The starting design is an antibody Fv directed at a YCII-related domain-containing protein from Actinomycetes, of which the sequence shown may be one domain. None of these binders has been made or assayed, and all structures and binding effects are computed.

Target: MRYMILISTDADAAKQWDEDPTVFDDAHRRLSIELQRTGELVDGNELDPDDATVIGTHRGQVLSMRGPFTEGVEVVGGYYVVDVAAQERAVEIAGMLAETRFSPVEIRRLMH

Starting design: VH: QVQLVQSGAEVKKPGASVKVSCKASGYTYTRRGLHWVRQAPGQGLEWMGEIYLQAGITNYNEKFKSRVTMTRDTSTSTVYMELSSLRSEDTAVYYCARTNANFALDLWGQGTTVTVSS VL: DIQMTQSPSSLSASVGDRVTITCRASQGIYNFLAWYQQKPGKAPKLLIYSTSKLHTGVPSRFSGSGSGTDFTFTISSLQPEDIATYYCQQAVDYPATFGQGTKLEIK

Co-folded model of the target and the binder:
Amino acid sequence: MRYMILISTDADAAKQWDEDPTVFDDAHRRLSIELQRTGELVDGNELDPDDATVIGTHRGQVLSMRGPFTEGVEVVGGYYVVDVAAQERAVEIAGMLAETRFSPVEIRRLMH
Amino acid sequence: QVQLVQSGAEVKKPGASVKVSCKASGYTYTRRGLHWVRQAPGQGLEWMGEIYLQAGITNYNEKFKSRVTMTRDTSTSTVYMELSSLRSEDTAVYYCARTNANFALDLWGQGTTVTVSS
Amino acid sequence: DIQMTQSPSSLSASVGDRVTITCRASQGIYNFLAWYQQKPGKAPKLLIYSTSKLHTGVPSRFSGSGSGTDFTFTISSLQPEDIATYYCQQAVDYPATFGQGTKLEIK
Repeated sequence: MRYMILISTDADAAKQWDEDPTVFDDAHRRLSIELQRTGELVDGNELDPDDATVIGTHRGQVLSMRGPFTEGVEVVGGYYVVDVAAQERAVEIAGMLAETRFSPVEIRRLMH
Repeated sequence: QVQLVQSGAEVKKPGASVKVSCKASGYTYTRRGLHWVRQAPGQGLEWMGEIYLQAGITNYNEKFKSRVTMTRDTSTSTVYMELSSLRSEDTAVYYCARTNANFALDLWGQGTTVTVSS
Repeated sequence: DIQMTQSPSSLSASVGDRVTITCRASQGIYNFLAWYQQKPGKAPKLLIYSTSKLHTGVPSRFSGSGSGTDFTFTISSLQPEDIATYYCQQAVDYPATFGQGTKLEIK
């Protein structure tokens, strides 16, 4: 079963990252090594929190807005896609992230 | 636009020190280390160490640890690499670079030529 | 330290040729392998990271493969602008280390 692990960030999480970035880097490196060793890693990447475009429709018109990072607004800052035996393993993997201590980490199952 | 802009060329005598600067501009919220890599004439690439701009945390290649000091100035988004007790074999181009989330060096400064001659 | 060994150290190929460069690590590095292109007088440029992922803006004729200790970099159809020196680099452990380079010439 494949799950997407969505890693959010906000101003509080960014402050913690700036104070000790090696904790976050080390956790990501260790997790990547573990998931490669077990064959569970499908994909992962960092997302630019400052380069978001929101597209919507208002009164039948498509609108496009660049969403700047704002304090107190959570933005998805990264993701993993994992192939695991059960949801419990995806939860365990998410718990290995340093970000989980400071900001929401969301797990979504891939339908296909 | 994210850029890494380095200080100009330096000529030094053996035993002196050199301090090279690297200014990060554009994308100011990178949380990855800024790395220093050097290249002697006609030679390959050699990793010297890294510094985190905001935190000031450093990791040095053991080969250079006794002679290298990396510092930063958060108010100008600038990092510095100082190499002391220069020898002729320290003649090289010195690059600063940034990693992506997969620890690859995806952005490089233009390089700073340091010439050590007697 | 993890030693990275490239083969060949230099090669010459014609436009349109398939070019292959290999890189061997002295110990397992998982997929933590990057490839760089460096033209004379210029800084290196990232081409491939995580063994096989193309960096943004890199032409699809460049590819990478491998795992563990043995890695391959391929140019599917050599172009004149591909004249450069190519480096592999491991990013699994400190110090980061590079292969000695492969100089590619058109002929």

Residues are numbered sequentially along each chain, not by an antibody scheme. The heavy chain covers an acidic surface. Its Arg32 forms salt bridges with target Asp25 and Glu46, Tyr52 lies on Pro21 and Thr22 and hydrogen-bonds to Asp25, Arg31 rests on Trp17, and Phe103 meets Asp25 and Arg29. Light-chain Tyr30, Asn31 and Phe32 follow the target helix bearing Arg29, Ile33 and Gln36, while light-chain Lys53 reaches Asp43 and Gly44 on a strand. The best design at each stage, initially this one, is the baseline.

## Heavy-chain R32L

Upon heavy-chain R32L, the complex is predicted to form much less readily. No reliable pose emerges. Leucine can neither pair with nor hydrogen-bond to target Asp25 and Glu46, so it probably leaves their carboxylates poorly compensated.

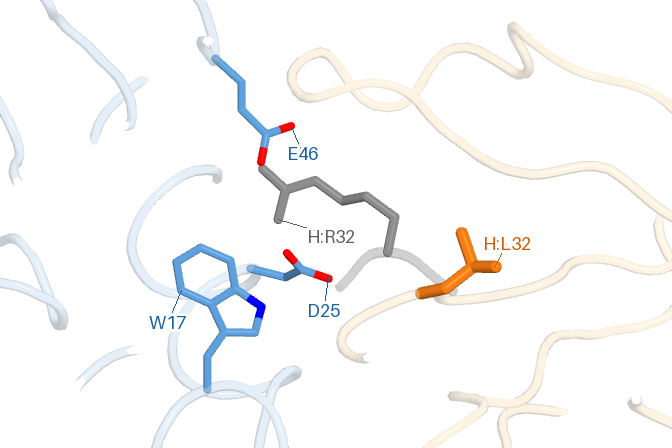
Heavy-chain R32L overlaid on the baseline pose near Trp17, Asp25 and Glu46, with the old side chain gray, the new one orange and target residues blue. Throughout, dashed lines are the polar contacts of just the one model drawn; the discussion ignores those that don't recur across predictions.

## Heavy-chain R31F and R32H, light-chain Y30K

Heavy-chain R31F and R32H with light-chain Y30K likely make the Fv a far looser binder than the baseline. Its placement becomes uncertain. Two arginines leave an acidic surface, and a lysine replaces the ring that lay on target Ile33 and Gln36, but their separate effects are unknown.

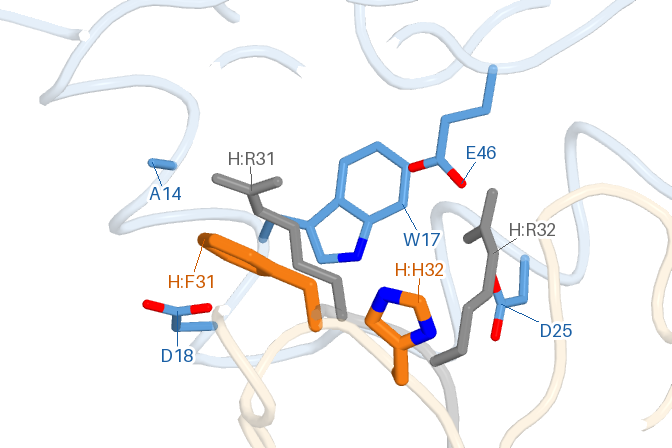
Heavy-chain R31F and R32H overlaid on the baseline pose near target Trp17, Asp18, Asp25 and Glu46.

## Heavy-chain F103P, light-chain F32W

The affinity of the variant with heavy-chain F103P and light-chain F32W is estimated to be far below the baseline's. Both phenylalanines lay against target Arg29, and no dependable pose survives their replacement. Proline may distort CDR-H3, or tryptophan may crowd the helix.

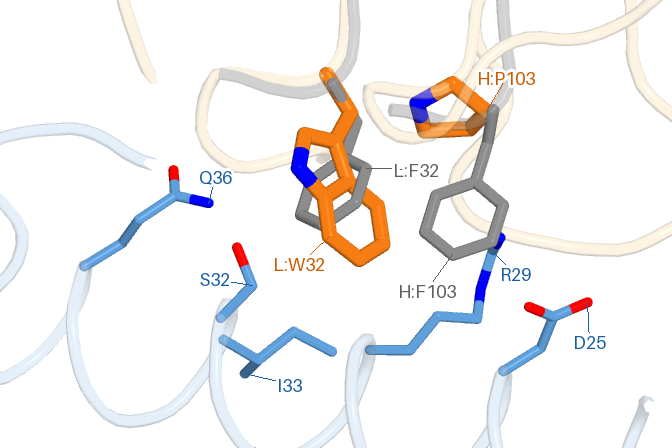
Light-chain F32W and heavy-chain F103P beside target Asp25, Arg29 and Ile33.

## Heavy-chain N102H

Following heavy-chain N102H, the Fv is predicted to bind more strongly. Asparagine only grazed target Gly44 and Asn45, whereas histidine hydrogen-bonds to Asn45, suggesting that the imidazole better reaches this strand. Heavy-chain Ile57 also gains contact with target Asp20, while heavy-chain Tyr27 leaves Asp50. This design becomes the baseline.

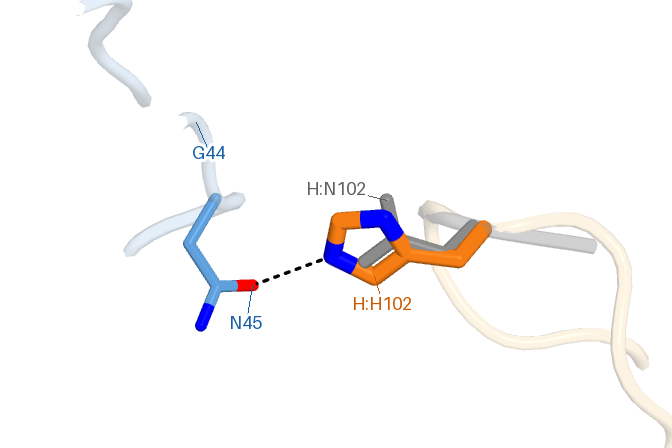
Heavy-chain N102H beside target Gly44 and Asn45.

## Heavy-chain Q54K and T99R

Swapping in heavy-chain Q54K and T99R is expected to give a stronger binder. Lys54 adds a salt bridge to glutamine's existing contact with target Asp18. Arg99, replacing a threonine with no lasting contact, pairs with target Asp25, which heavy-chain Phe103 no longer touches. The added charge complementarity apparently outweighs Arg99's closeness to the similarly charged target Arg29, although neither change is isolated. Both are carried forward.

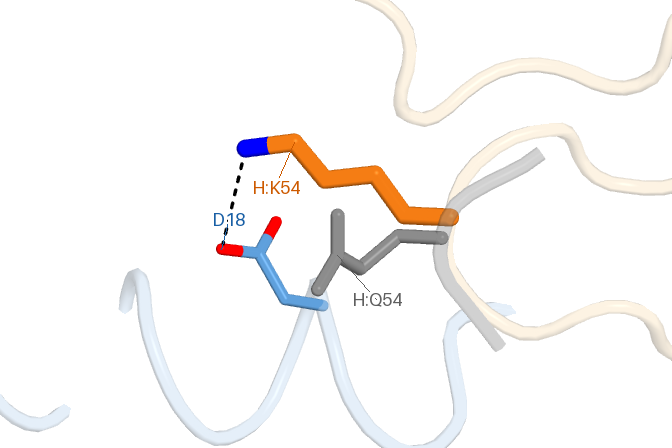
Heavy-chain Q54K beside target Asp18.

## Heavy-chain R31W and F103D

Upon heavy-chain R31W and F103D, the modelled complex forms less readily. In this baseline, Arg31 lies on target Trp17 and pairs with Asp18, but tryptophan merely brushes Trp17. Asp103 trades aromatic packing on target Arg29 for a salt bridge. That ion pair seems insufficient to repay the lost contacts, perhaps because of the cost of desolvating a carboxylate.

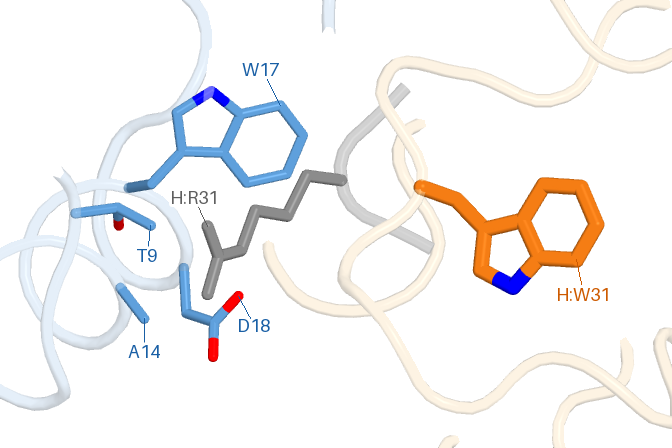
Heavy-chain R31W near target Trp17 and Asp18.

## Heavy-chain R32H and Y52W, light-chain K53R

Heavy-chain R32H and Y52W with light-chain K53R likely make the Fv a looser binder. His32 hydrogen-bonds to target Glu46 but lacks arginine's salt bridges and contact with Trp17. Trp52 still covers Pro21 and Thr22 but loses the hydrogen bond to Asp25. Arg53 engages Asp43 and the Gly44 backbone, where lysine had become marginal in this baseline. The reduced polar bonding to Asp25 may outweigh that gain.

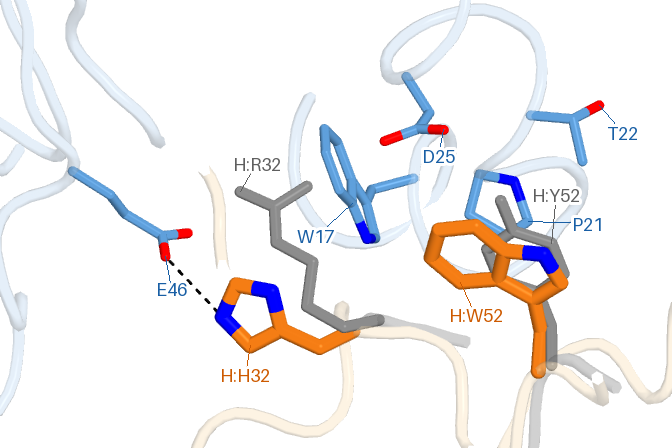
Heavy-chain Y52W and R32H near target Pro21, Thr22, Asp25 and Glu46.

## Heavy-chain A101F, light-chain V92A

With heavy-chain A101F and light-chain V92A, affinity is estimated to be close to the baseline's. Phe101 extends alanine's contact with target Glu46 to His28, Asn45 and Tyr80. Ala92, like valine, is peripheral, and light-chain Phe32 shifts from target Arg29 to Ser32. The broader contact brings no evident net benefit, and the baseline stands.

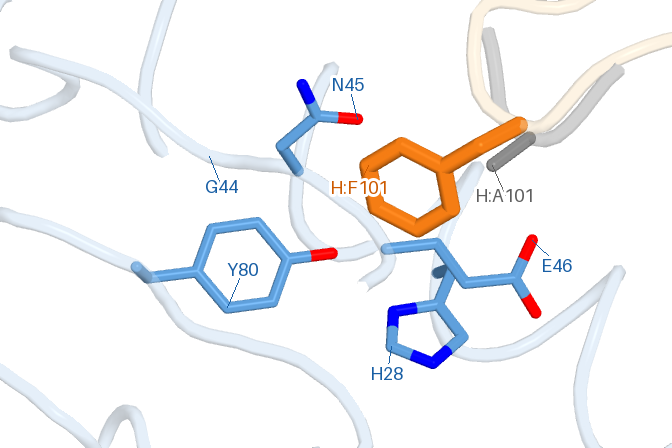
Heavy-chain A101F among target His28, Asn45, Glu46 and Tyr80.

## Heavy-chain R31Q, K54N and A101R

Following heavy-chain R31Q, K54N and A101R, predicted binding is much weaker. Gln31 and Asn54 hydrogen-bond to target Asp18 in place of the former salt bridges. Arg101 touches target Trp17 and Glu46, hydrogen-bonds to His28 and pairs with the target's Glu99. Neutralizing the partners of Asp18 may be costly, as may accommodating a long side chain at 101.

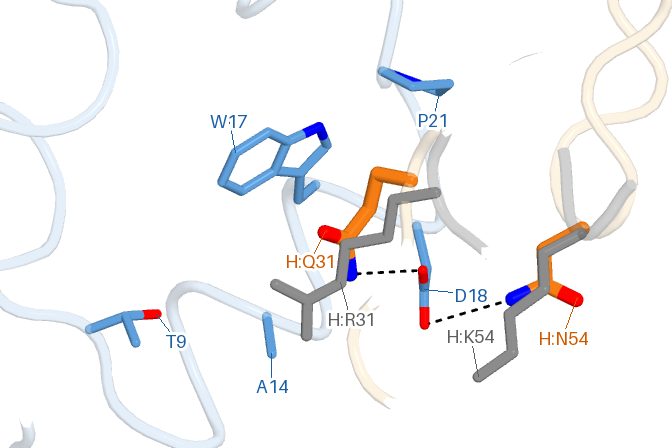
Heavy-chain R31Q and K54N near target Trp17 and Asp18.

## Heavy-chain R32Y and R99S, light-chain F32L

Swapping in heavy-chain R32Y and R99S with light-chain F32L is expected to leave a much weaker binder. The model cannot place it with confidence. Target Asp25 is deprived of its charged partners, and Arg29 and Ile33 of an aromatic neighbor, either of which could contribute.

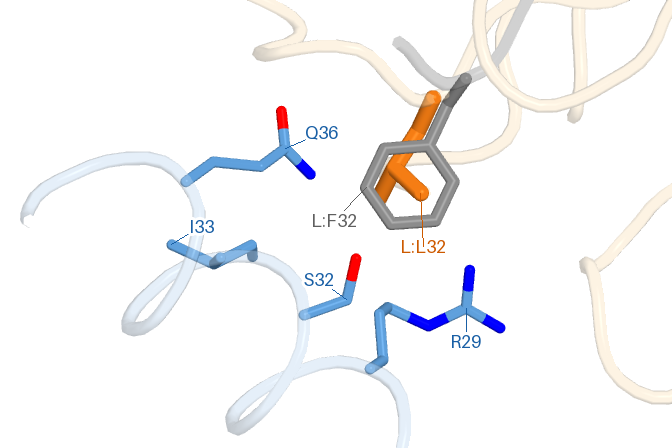
Light-chain F32L near target Arg29, Ser32, Ile33 and Gln36.

## Heavy-chain R32H and A101G, light-chain K53R

Upon heavy-chain R32H and A101G with light-chain K53R, the complex is predicted to form more readily. His32 replaces arginine's salt bridges with hydrogen bonds to target Asp25 and Glu46. Gly101 hydrogen-bonds to Glu46 through its backbone, perhaps because losing the methyl group permits a closer approach. Arg53 again secures Asp43 and Gly44.

This design differs from the earlier one combining R32H and K53R only in having glycine at heavy-chain 101 and retaining Tyr52, so one or both account for the reversal. Heavy-chain 32 evidently need not be arginine in this setting. All three changes enter the baseline.

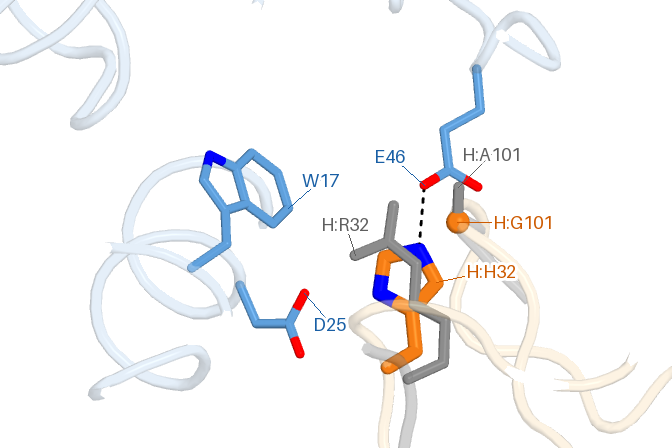
Heavy-chain R32H and A101G near target Trp17, Asp25 and Glu46.

## Heavy-chain R31Y and N100Y, light-chain R53N

Heavy-chain R31Y and N100Y with light-chain R53N likely make the Fv a far looser binder. Tyr31 stays on target Trp17 and adds a hydrogen bond to Glu46, while Tyr100 only skims Glu46 through Pro49. Asn53 loses hold of Asp43 and Gly44. Heavy-chain Thr28 gains a hydrogen bond to target Asp50, but heavy-chain His32 releases Asp25 and light-chain contacts with Ile33 and Arg37 diminish. Peripheral gains seem not to replace these anchors.

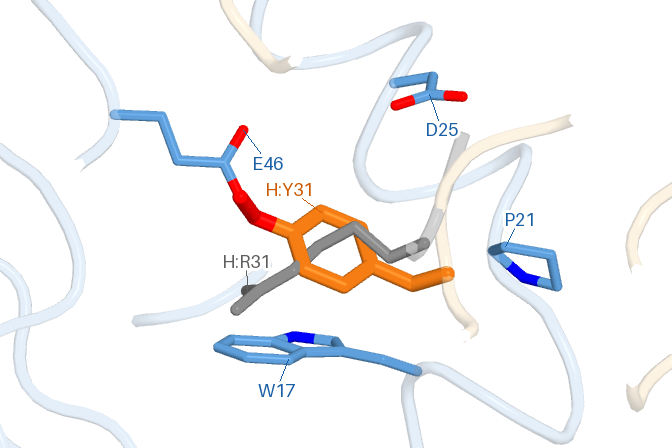
Heavy-chain R31Y near target Trp17, Asp25 and Glu46.

## Heavy-chain G101S and F103P, light-chain F32R

The variant with heavy-chain G101S and F103P and light-chain F32R has an estimated affinity far below the baseline's. No credible pose is found. The phenylalanines against target Arg29 are again removed, and the new arginine could repel that residue. Serine's share is unresolved.

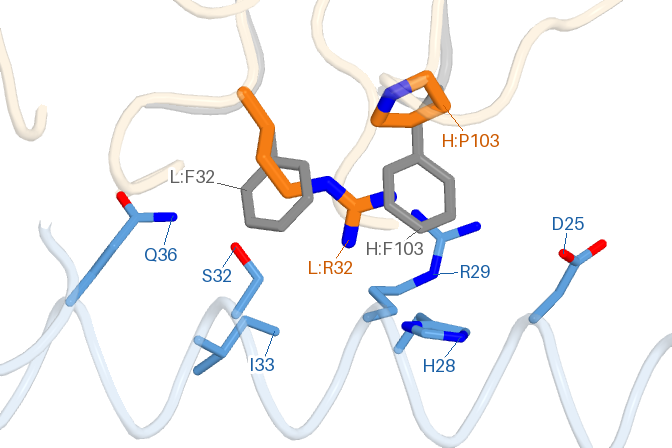
Light-chain F32R and heavy-chain F103P overlaid on the baseline pose near target Arg29 and Ile33.

## Heavy-chain G101Y

Following heavy-chain G101Y, the Fv is predicted to bind more weakly. Tyrosine contacts target His28, Gly44, Asn45 and Glu46 and hydrogen-bonds to Tyr80, but the backbone bond to Glu46 disappears. Light-chain Tyr30 and Val92 also lose target Arg37 and Ile33, respectively. As with phenylalanine here, a ring adds surface without apparent advantage, and glycine's close backbone approach seems more valuable.

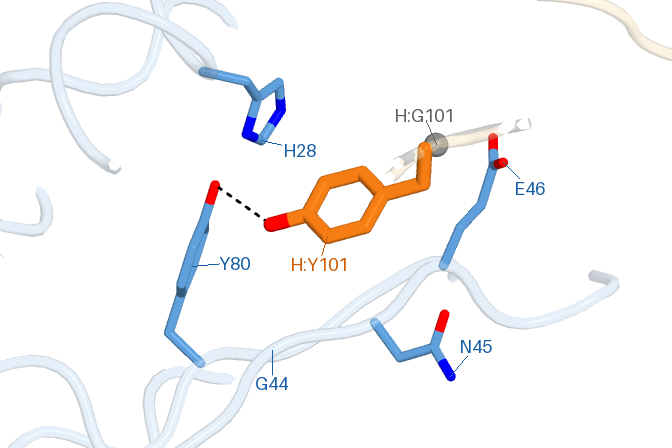
Heavy-chain G101Y among target His28, Gly44, Asn45, Glu46 and Tyr80.

## Heavy-chain R31H, light-chain F32I and V92I

Swapping in heavy-chain R31H with light-chain F32I and V92I is expected to give a much weaker binder. His31 remains on target Trp17 and adds hydrogen bonds to Trp17 and Asp18, and Ile92 preserves valine's contact with Ile33. Light-chain Ile32, however, leaves target Arg29 and only grazes Ile33 and Gln36. The missing ring is the clearest structural loss, though the reduced charge at heavy-chain 31 may also matter.

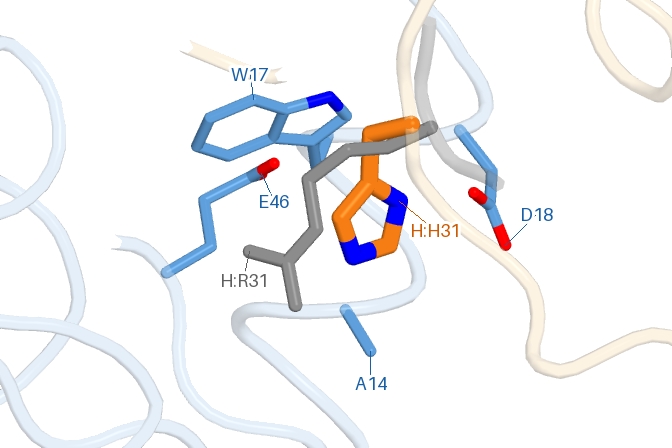
Heavy-chain R31H near target Trp17, Asp18 and Glu46.

## Heavy-chain F103Q, light-chain N31Y and R53N

Upon heavy-chain F103Q with light-chain N31Y and R53N, the complex is computed to form much less readily. The pose is unresolved. The replaced residues held target Arg29, Gln36 and the Asp43–Gly44 strand, respectively, so several separate attachments are probably disturbed at once.

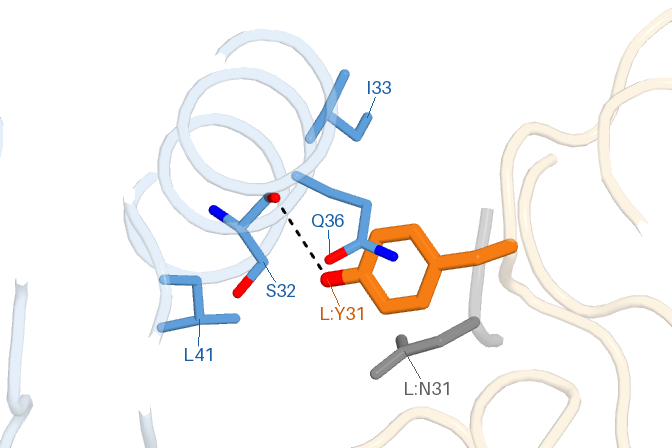
Light-chain N31Y near target Ser32, Ile33, Gln36 and Leu41.

## Heavy-chain Y52W

Heavy-chain Y52W alone likely makes the Fv a far looser binder. No trustworthy pose remains. Tyrosine fits against target Pro21 and Thr22 while donating a hydrogen bond to Asp25, and the larger indole presumably cannot reproduce that geometry. This suggests that Y52W also contributed to the predicted decline when it accompanied R32H and K53R.

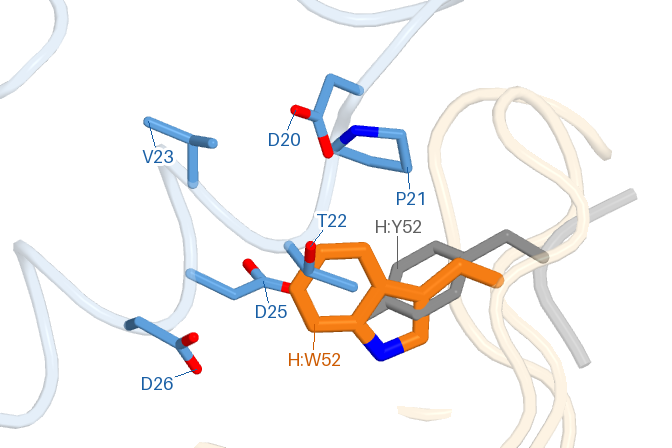
Heavy-chain Y52W overlaid on the baseline pose near target Pro21, Thr22 and Asp25.

## What the predictions favor

The best design carries heavy-chain R32H, Q54K, T99R, A101G and N102H and light-chain K53R. It is predicted to bind far better than the starting design, with moderate confidence in the modelled interface.

Final design: VH: QVQLVQSGAEVKKPGASVKVSCKASGYTYTRHGLHWVRQAPGQGLEWMGEIYLKAGITNYNEKFKSRVTMTRDTSTSTVYMELSSLRSEDTAVYYCARRNGHFALDLWGQGTTVTVSS VL: DIQMTQSPSSLSASVGDRVTITCRASQGIYNFLAWYQQKPGKAPKLLIYSTSRLHTGVPSRFSGSGSGTDFTFTISSLQPEDIATYYCQQAVDYPATFGQGTKLEIK

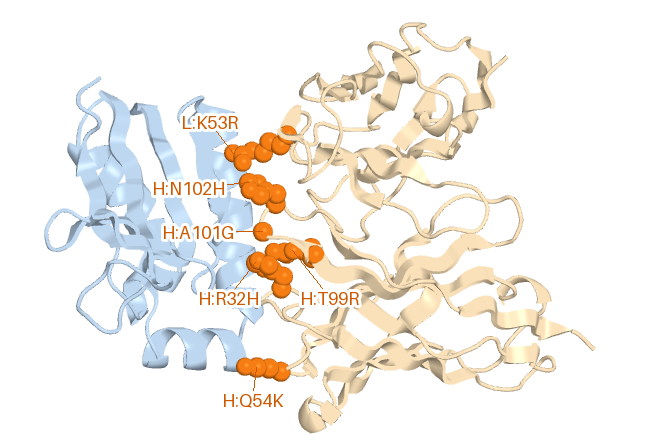
The final complex, with the target pale blue, the binder pale orange and side chains differing from the start as orange spheres.

The predictions favor cations and hydrogen-bond donors against the target's acids: heavy-chain Lys54 at Asp18, heavy-chain Arg99, Tyr52 and His32 around Asp25, and light-chain Arg53 at Asp43. Along the strand, they favor glycine at heavy-chain 101, whose backbone reaches Glu46, and histidine at 102 for Asn45. Single changes support Tyr52, Gly101 and His102, while the remaining preferences rest largely on combinations.

On the helices, the favored arrangement keeps heavy-chain Phe103 and light-chain Phe32 against Arg29, light-chain Tyr30 against Ile33, light-chain Asn31 bonded to Gln36, and heavy-chain Arg31 on Trp17. The predictions argue against leucine at heavy-chain 32, tryptophan at heavy-chain 52, stripping charge from the partners of the target's acids, replacing the phenylalanines beside Arg29, and adding bulk at heavy-chain 101 merely to touch more of the target.